Designing a minibinder for Rhodococcus opacus phosphoenolpyruvate guanylyltransferase

Target sequence: MSTATRSVAPRAHVLVAVKELHAAKTRLSGVFDTDDRTGLVLSMLRDTLAVVSDVATVVGVTVVTPDPAVARLARSVGAHVYADPAPVAAGDPADEGGTEHGLNAALAAAAEHVRRNESGVDVVALQADLPSLRGGEFGEALAAARTGGRSVVVDHHGTGTAALFSCDPEVPLDPRFGPGSAKRHLESGARPLDGHWPGLRTDVDTADDLDAAQALGVGPATRAALDALEHSAPSHCGNE

Starting binder, 72 residues: MSKKERERKRKEKRLKRLRKTHKEYDKELKRLIKKQQKKGASPEDIKEIFSLEFKTLKILEKRIRKLEEELK

A model of the two together, with the target as the first chain:
Amino acid sequence: MSTATRSVAPRAHVLVAVKELHAAKTRLSGVFDTDDRTGLVLSMLRDTLAVVSDVATVVGVTVVTPDPAVARLARSVGAHVYADPAPVAAGDPADEGGTEHGLNAALAAAAEHVRRNESGVDVVALQADLPSLRGGEFGEALAAARTGGRSVVVDHHGTGTAALFSCDPEVPLDPRFGPGSAKRHLESGARPLDGHWPGLRTDVDTADDLDAAQALGVGPATRAALDALEHSAPSHCGNE
Amino acid sequence: MSKKERERKRKEKRLKRLRKTHKEYDKELKRLIKKQQKKGASPEDIKEIFSLEFKTLKILEKRIRKLEEELK
Repeated sequence: MSTATRSVAPRAHVLVAVKELHAAKTRLSGVFDTDDRTGLVLSMLRDTLAVVSDVATVVGVTVVTPDPAVARLARSVGAHVYADPAPVAAGDPADEGGTEHGLNAALAAAAEHVRRNESGVDVVALQADLPSLRGGEFGEALAAARTGGRSVVVDHHGTGTAALFSCDPEVPLDPRFGPGSAKRHLESGARPLDGHWPGLRTDVDTADDLDAAQALGVGPATRAALDALEHSAPSHCGNE
Repeated sequence: MSKKERERKRKEKRLKRLRKTHKEYDKELKRLIKKQQKKGASPEDIKEIFSLEFKTLKILEKRIRKLEEELK
């Protein structure tokens, strides 16, 4: 009979999956041109990675990506890169809904790789587009996740997954990201975490999401990217 | 209170914000560059690694100069 779970010093490794930039955030294309959208995506990623890299119990960050610009950014903040196999080029069958299979398979493989190399580490799959994330929020969510095997933080829309945790080395991460992923993770047995973490829950896919993130406050790379655009900042301070 | 006075006021507020953003981001970027230099990054490595960040600072500088000109 083991009672050792409370005595282990917490160590977590964060995994962030990022697709090729040309496929990223197409719902923002009506607001930003391709270059501006790419810059914004990379800035949100930089802010997300910087926050989690500074959390004391996070011992490593790995970015799972086929994109060389994403890989360079990951290394600039001290993250590891796990190369995702390139998708099939012409006649891309991944567009038949297989993109989520590839991403989830790459996350699962990266999590197994990390656990082979870092004994007893907790693993977390985290969204790449959390420009309002606070380190305190992530630290609290991780502490809550450590009370049980697999856990999920549902995003601010209630339908997606901001973070998926496995805090038991014998329990695979089993990621099921993609549209409607909150339900799939819950049905797979992940326990929902109910903390008040607005920055962690506000993943940015649409212009409305970006407005919500700006109202919460965004990190320095995202702020700089938005201010560099000719896009006016939304009026969101105080009582409007 | 004219439309031109309100427009000038908005431009002045935006200029103040852009200057603050530029200053803070430049400071953060210098910190990150120092970390890479301690790991042995060459000037060529730095240019490649931080190309997005340098582009962002240049655009901010261009926006600032444009507002300064408009407010003369």

The site is mostly helical. The binder's first helix lies along target residues Pro220 to Asp227 and reaches Ser76, while its second meets target Leu42, Arg46, Arg72, Ser76, Ala224, Asp227 and Ala228. All structures and effects on binding are computed from a model's assessment of the interface, not measured. Each step alters the working design, the best binder so far, and is compared with it.

1. What does T21S do? Binder Thr21, in the first helix, rests against target Arg223, Ala224 and Asp227 and hydrogen-bonds to the aspartate. Result: It is expected to hurt binding and is dropped. Serine keeps only the Asp227 contacts, suggesting that threonine's methyl group supplies useful packing.

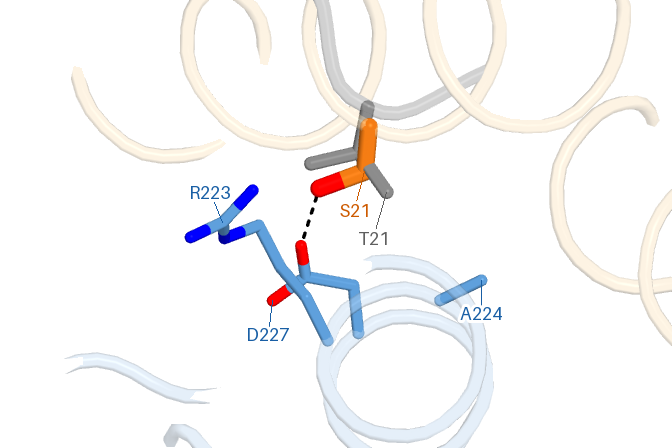
T21S beside target Arg223, Ala224 and Asp227, with the old side chain gray, the new one orange and target residues blue. Here and below, any dashes link polar atoms that lie close in one sampled model; the text follows the consensus of the predictions, so the two can differ.

2. How do R17K and L60R fare together? Binder Arg17 forms a salt bridge with target Asp227, and second-helix Leu60 lies against target Asp227 and Ala228. Result: The pair is predicted to diminish binding greatly and is set aside. The binder cannot be placed reliably. Adding charge at a nonpolar contact may be responsible, but neither replacement is tested alone.

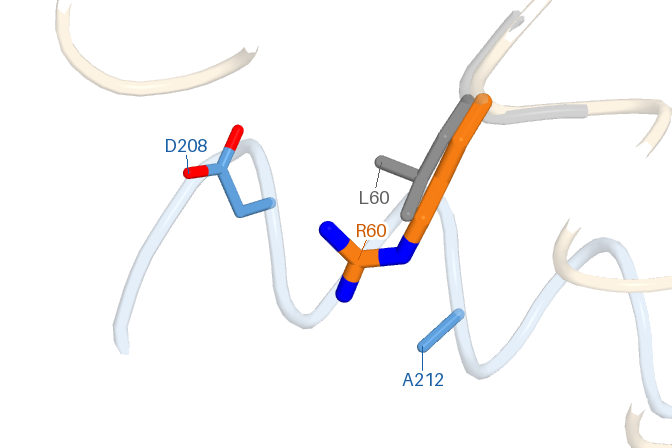
L60R, with the previous binder overlaid on the variant, and target Asp208 and Ala212.

3. What follows from R17N, at the arginine that pairs with target Asp227? Result: Predicted binding hardly moves, and the working design stands. Asparagine finds no lasting partner, while binder Arg14 gains hydrogen bonds to the target backbone at Leu229 and His231. The salt bridge seems dispensable, or else compensated.

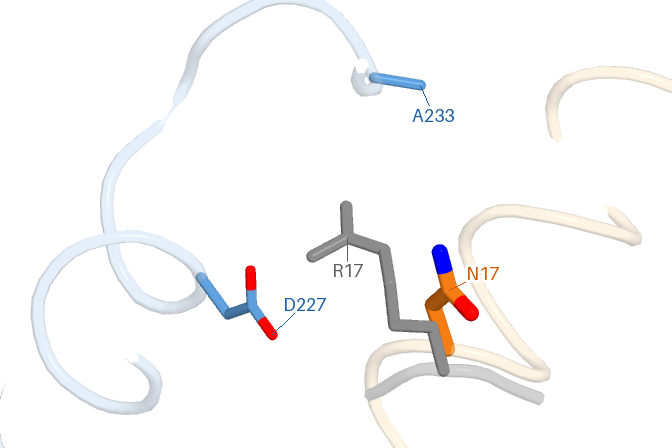
R17N with target Asp227 and Ala233.

4. What if T21S comes with L52N? Thr21 meets target Arg223, Ala224 and Asp227, and second-helix Leu52 touches target Leu42. Result: Little change in binding is expected, so neither is kept. Ser21 retains target Arg223 and Asp227, and Asn52 only grazes Leu42. Since T21S alone is unfavorable, L52N may offset it.

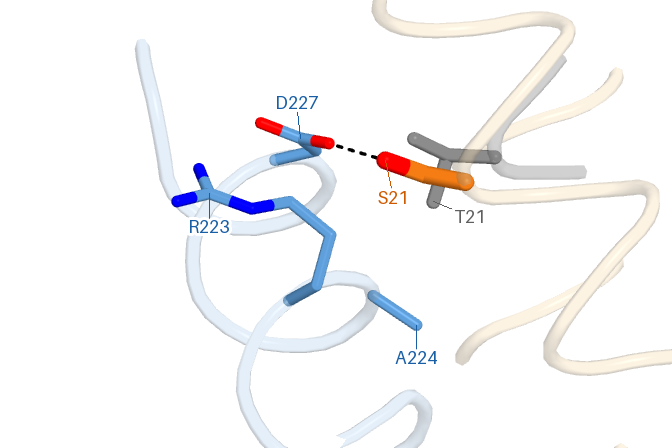
T21S with target Arg223, Ala224 and Asp227.

5. How does T21S fare with T56I? These binder threonines, one in each helix, both touch target Ala224. Result: Together the replacements are expected to hurt binding, and both are discarded. Ile56 covers target Ala224 and Ala225, but Ser21 holds only Asp227. The added nonpolar contact apparently fails to repay the loss.

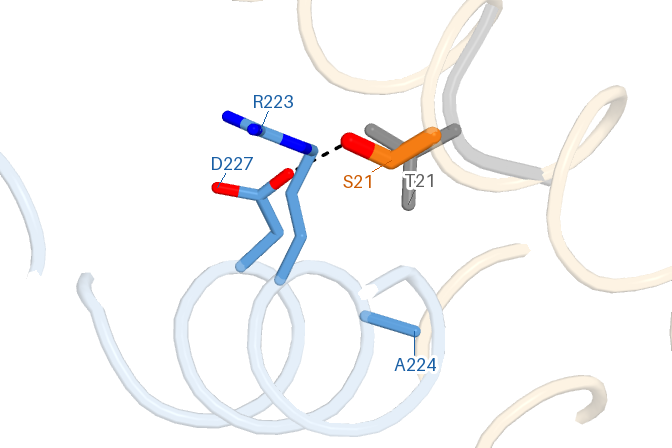
T21S near target Arg223, Ala224 and Asp227.

6. What do Y25L and R63K do together? First-helix Tyr25 covers target Pro220, Ala221 and Ala224, and second-helix Arg63 hydrogen-bonds to the backbone of target Ala228. Result: Binding is predicted to stay about level, and neither is adopted. Leu25 reaches only Ala224, and Lys63 touches Ala228 without the hydrogen bond. The contacts do not explain why these losses are tolerated.

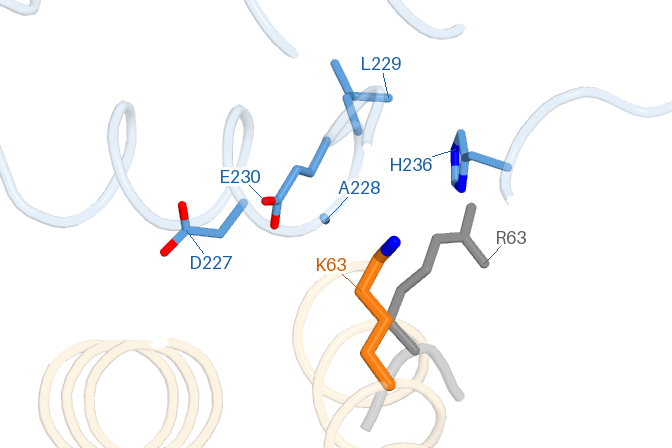
R63K with target Asp227, Ala228, Leu229, Glu230 and His236.

7. What about Y25L alone, replacing the ring over target Pro220, Ala221 and Ala224? Result: This is predicted to diminish binding sharply, so tyrosine stays. Leucine keeps only Ala224, the binder shifts, and its Gln36 and Arg63 lose their hydrogen bonds to the target backbone. Lost coverage may contribute, though step 6 suggests that the cost depends on other binder residues.

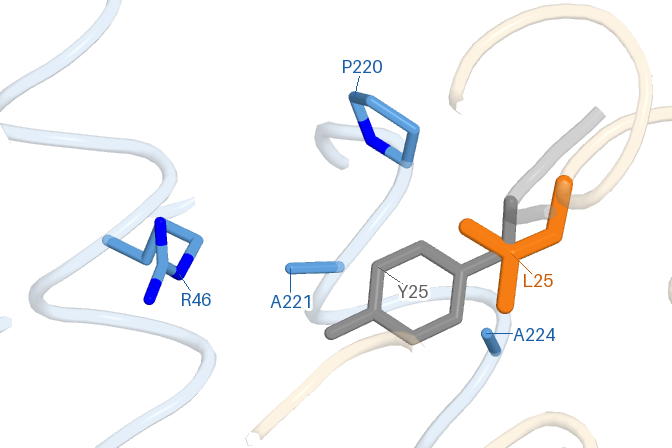
Y25L with target Arg46, Pro220, Ala221 and Ala224.

8. What happens with E48Q and R63N? In the second helix, Glu48 leans on target Arg72 and Arg63 bonds to the backbone of target Ala228. Result: The expected effect is neutral, leaving the working design unchanged. Both amides preserve these contacts, which therefore seem not to require a charged side chain.

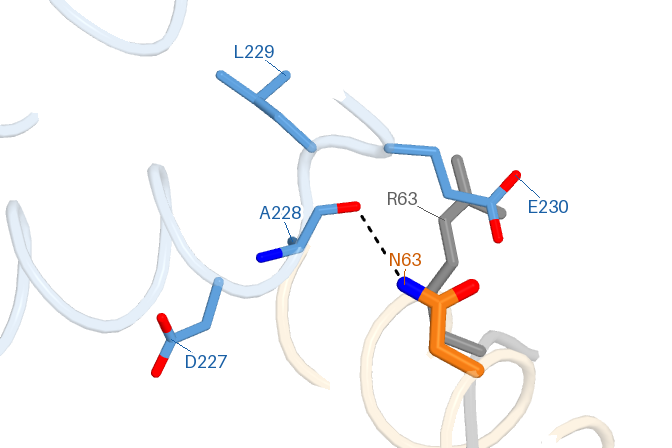
R63N with target Asp227, Ala228, Leu229 and Glu230.

9. What does L52N do alone, where leucine touches target Leu42? Result: It is predicted to boost binding greatly and enters the working design. Asn52 sits against target Gly39 and Leu42 and hydrogen-bonds to Ser43 and the Gly39 backbone. Its amide probably satisfies polar groups that leucine cannot. These bonds are absent in step 4, so they appear sensitive to the rest of the interface.

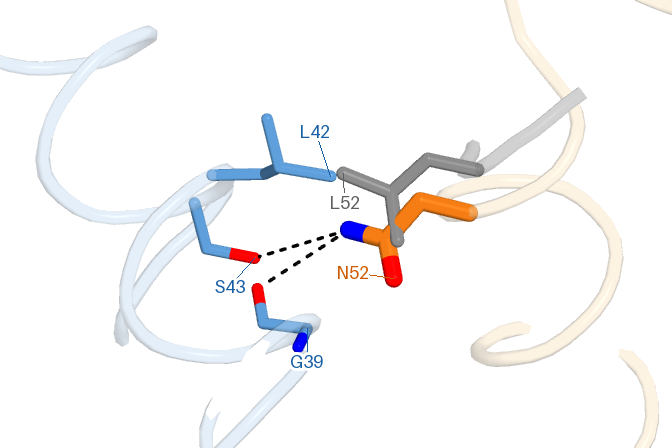
L52N with target Gly39, Leu42 and Ser43.

10. How does L60F fare, at the leucine against target Asp227 and Ala228? Result: The replacement is expected to hurt binding badly and is rejected. No dependable bound arrangement emerges. Phenylalanine, like arginine in step 2, may be too large to lie so close to the target helix.

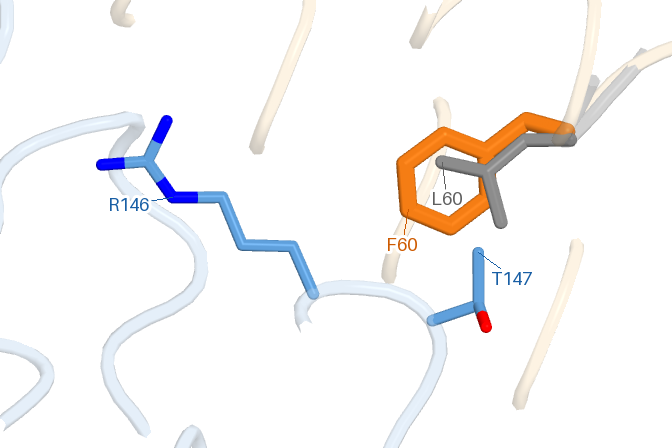
L60F, with the previous binder overlaid on the variant, and target Arg146 and Thr147.

11. What comes of E28L? Binder Glu28, in the first helix, has no consistent target partner. Result: Leucine is expected to help binding slightly and is carried forward. It reaches target Pro220, plausibly extending the nonpolar contact over the proline ring.

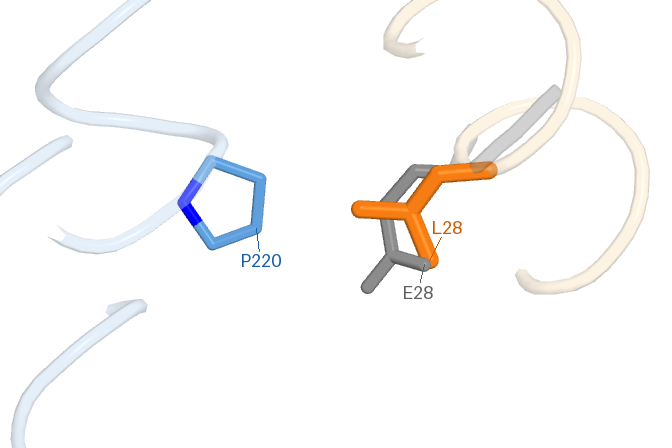
E28L with target Pro220.

12. What does Q36T change? First-helix Gln36 touches target Ser76 and hydrogen-bonds to its backbone. Result: Predicted binding is much the same, and glutamine remains. The shorter threonine merely brushes Ser76, while binder Leu32 picks up target Arg46. The hydrogen bond may contribute little, or the new contact may balance its loss.

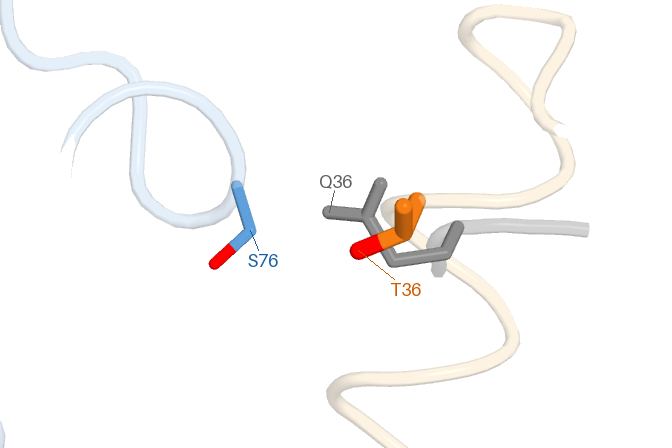
Q36T with target Ser76.

13. What is the effect of T21K, at the threonine among target Arg223, Ala224 and Asp227? Result: It is predicted to diminish binding severely, so threonine is retained. Lysine brings its positive charge close to Arg223, and binder positions 17, 18 and 21 all lose Asp227. Repulsion and extra length are likely causes.

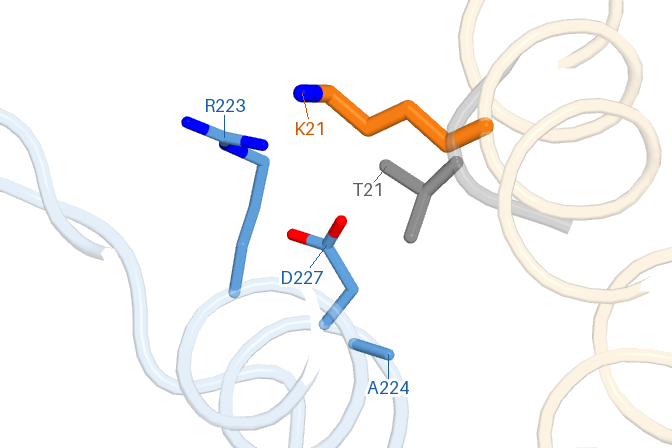
T21K with target Arg223, Ala224 and Asp227.

14. What if Y25L accompanies I49M? Tyr25 spans target Pro220, Ala221 and Ala224, while second-helix Ile49 only skims target Arg46 and Ser76. Result: The pair is expected to help binding, and both join the working design. Met49 lies against target Arg75 and Ser76, and its backbone hydrogen-bonds to Arg46. Leu25 touches both alanines. Binder Leu28, Arg31 and Leu32 gain target Arg46, Asp54 and Val77 respectively, although Glu48 loses a salt bridge to target Arg72. Methionine's reach may matter, and Leu28 may cover Pro220 in tyrosine's absence, but neither replacement can take sole credit.

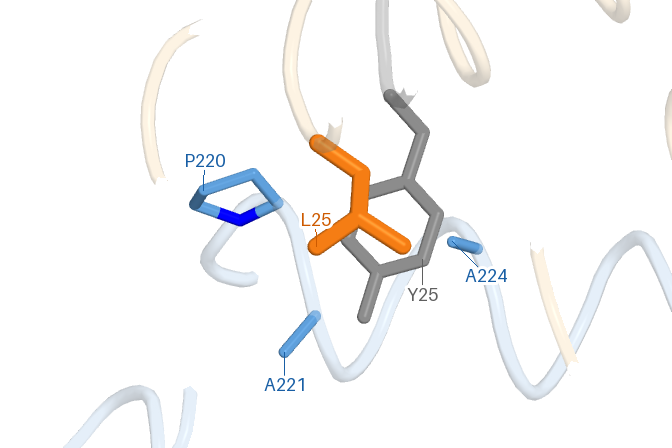
Y25L with target Pro220, Ala221 and Ala224.

15. How does E53Y fare? Second-helix Glu53 lies against target Arg46 in a salt bridge. Result: Tyrosine is expected to hurt binding greatly and is not kept. The binder's placement becomes uncertain, perhaps because a bulky neutral ring cannot stand in for the charge pair.

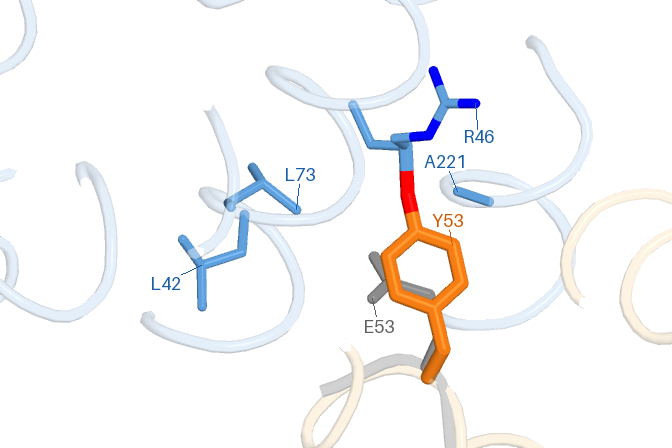
E53Y with target Leu42, Arg46, Leu73 and Ala221.

16. What does R10M do? Binder Arg10, early in the first helix, makes no persistent target contact. Result: No appreciable change in binding is predicted, and arginine stays. Methionine just grazes target Glu240, suggesting that this position is peripheral.

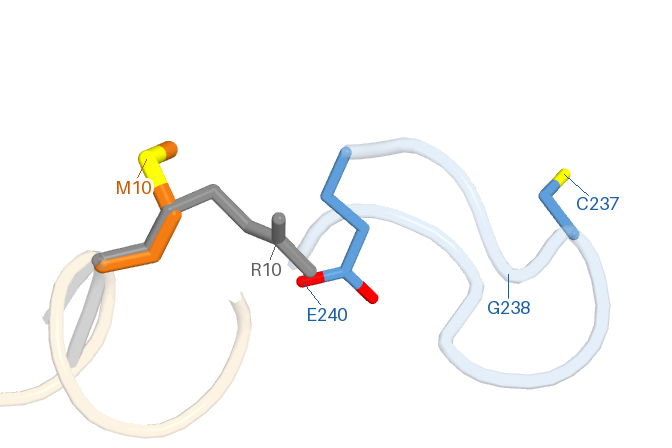
R10M with target Cys237, Gly238 and Glu240.

The best design carries Y25L, E28L, I49M and L52N. Its interface is modelled with confidence, and it is predicted to bind far better than the starting binder.

Final sequence: MSKKERERKRKEKRLKRLRKTHKELDKLLKRLIKKQQKKGASPEDIKEMFSNEFKTLKILEKRIRKLEEELK

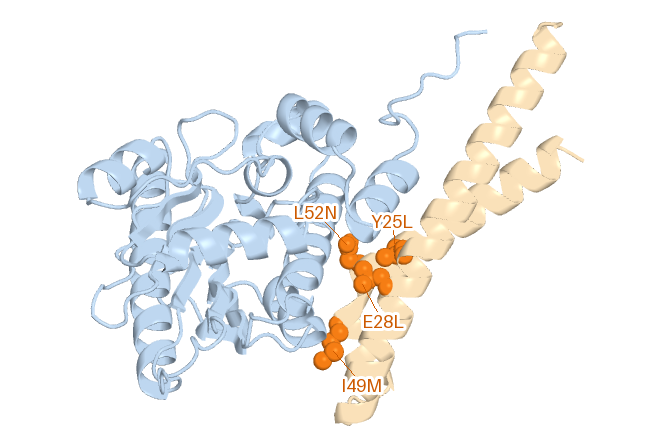
The final complex, with the target pale blue, the binder pale orange and side chains that differ from the start as orange spheres.

The predictions favor well-matched polar residues at three binder positions: asparagine at 52 for target Gly39 and Ser43, glutamate at 53 for target Arg46, and threonine at 21 for target Asp227 and its neighbors. Around these they favor nonpolar packing, with leucine at 60 against target Ala228 and, more modestly, leucine at 28 over target Pro220. Methionine at 49, beside target Arg75 and Ser76, is favored together with leucine at 25.

They disfavor lysine at binder position 21, tyrosine at 53, phenylalanine and possibly arginine at 60, and, less strongly, serine at 21. Leucine at 25 is costly as a lone change to the starting binder and should be judged with its surroundings. Binder positions 10, 17, 36, 48 and 63 appear more forgiving, each accepting a replacement, alone or paired, with little predicted effect.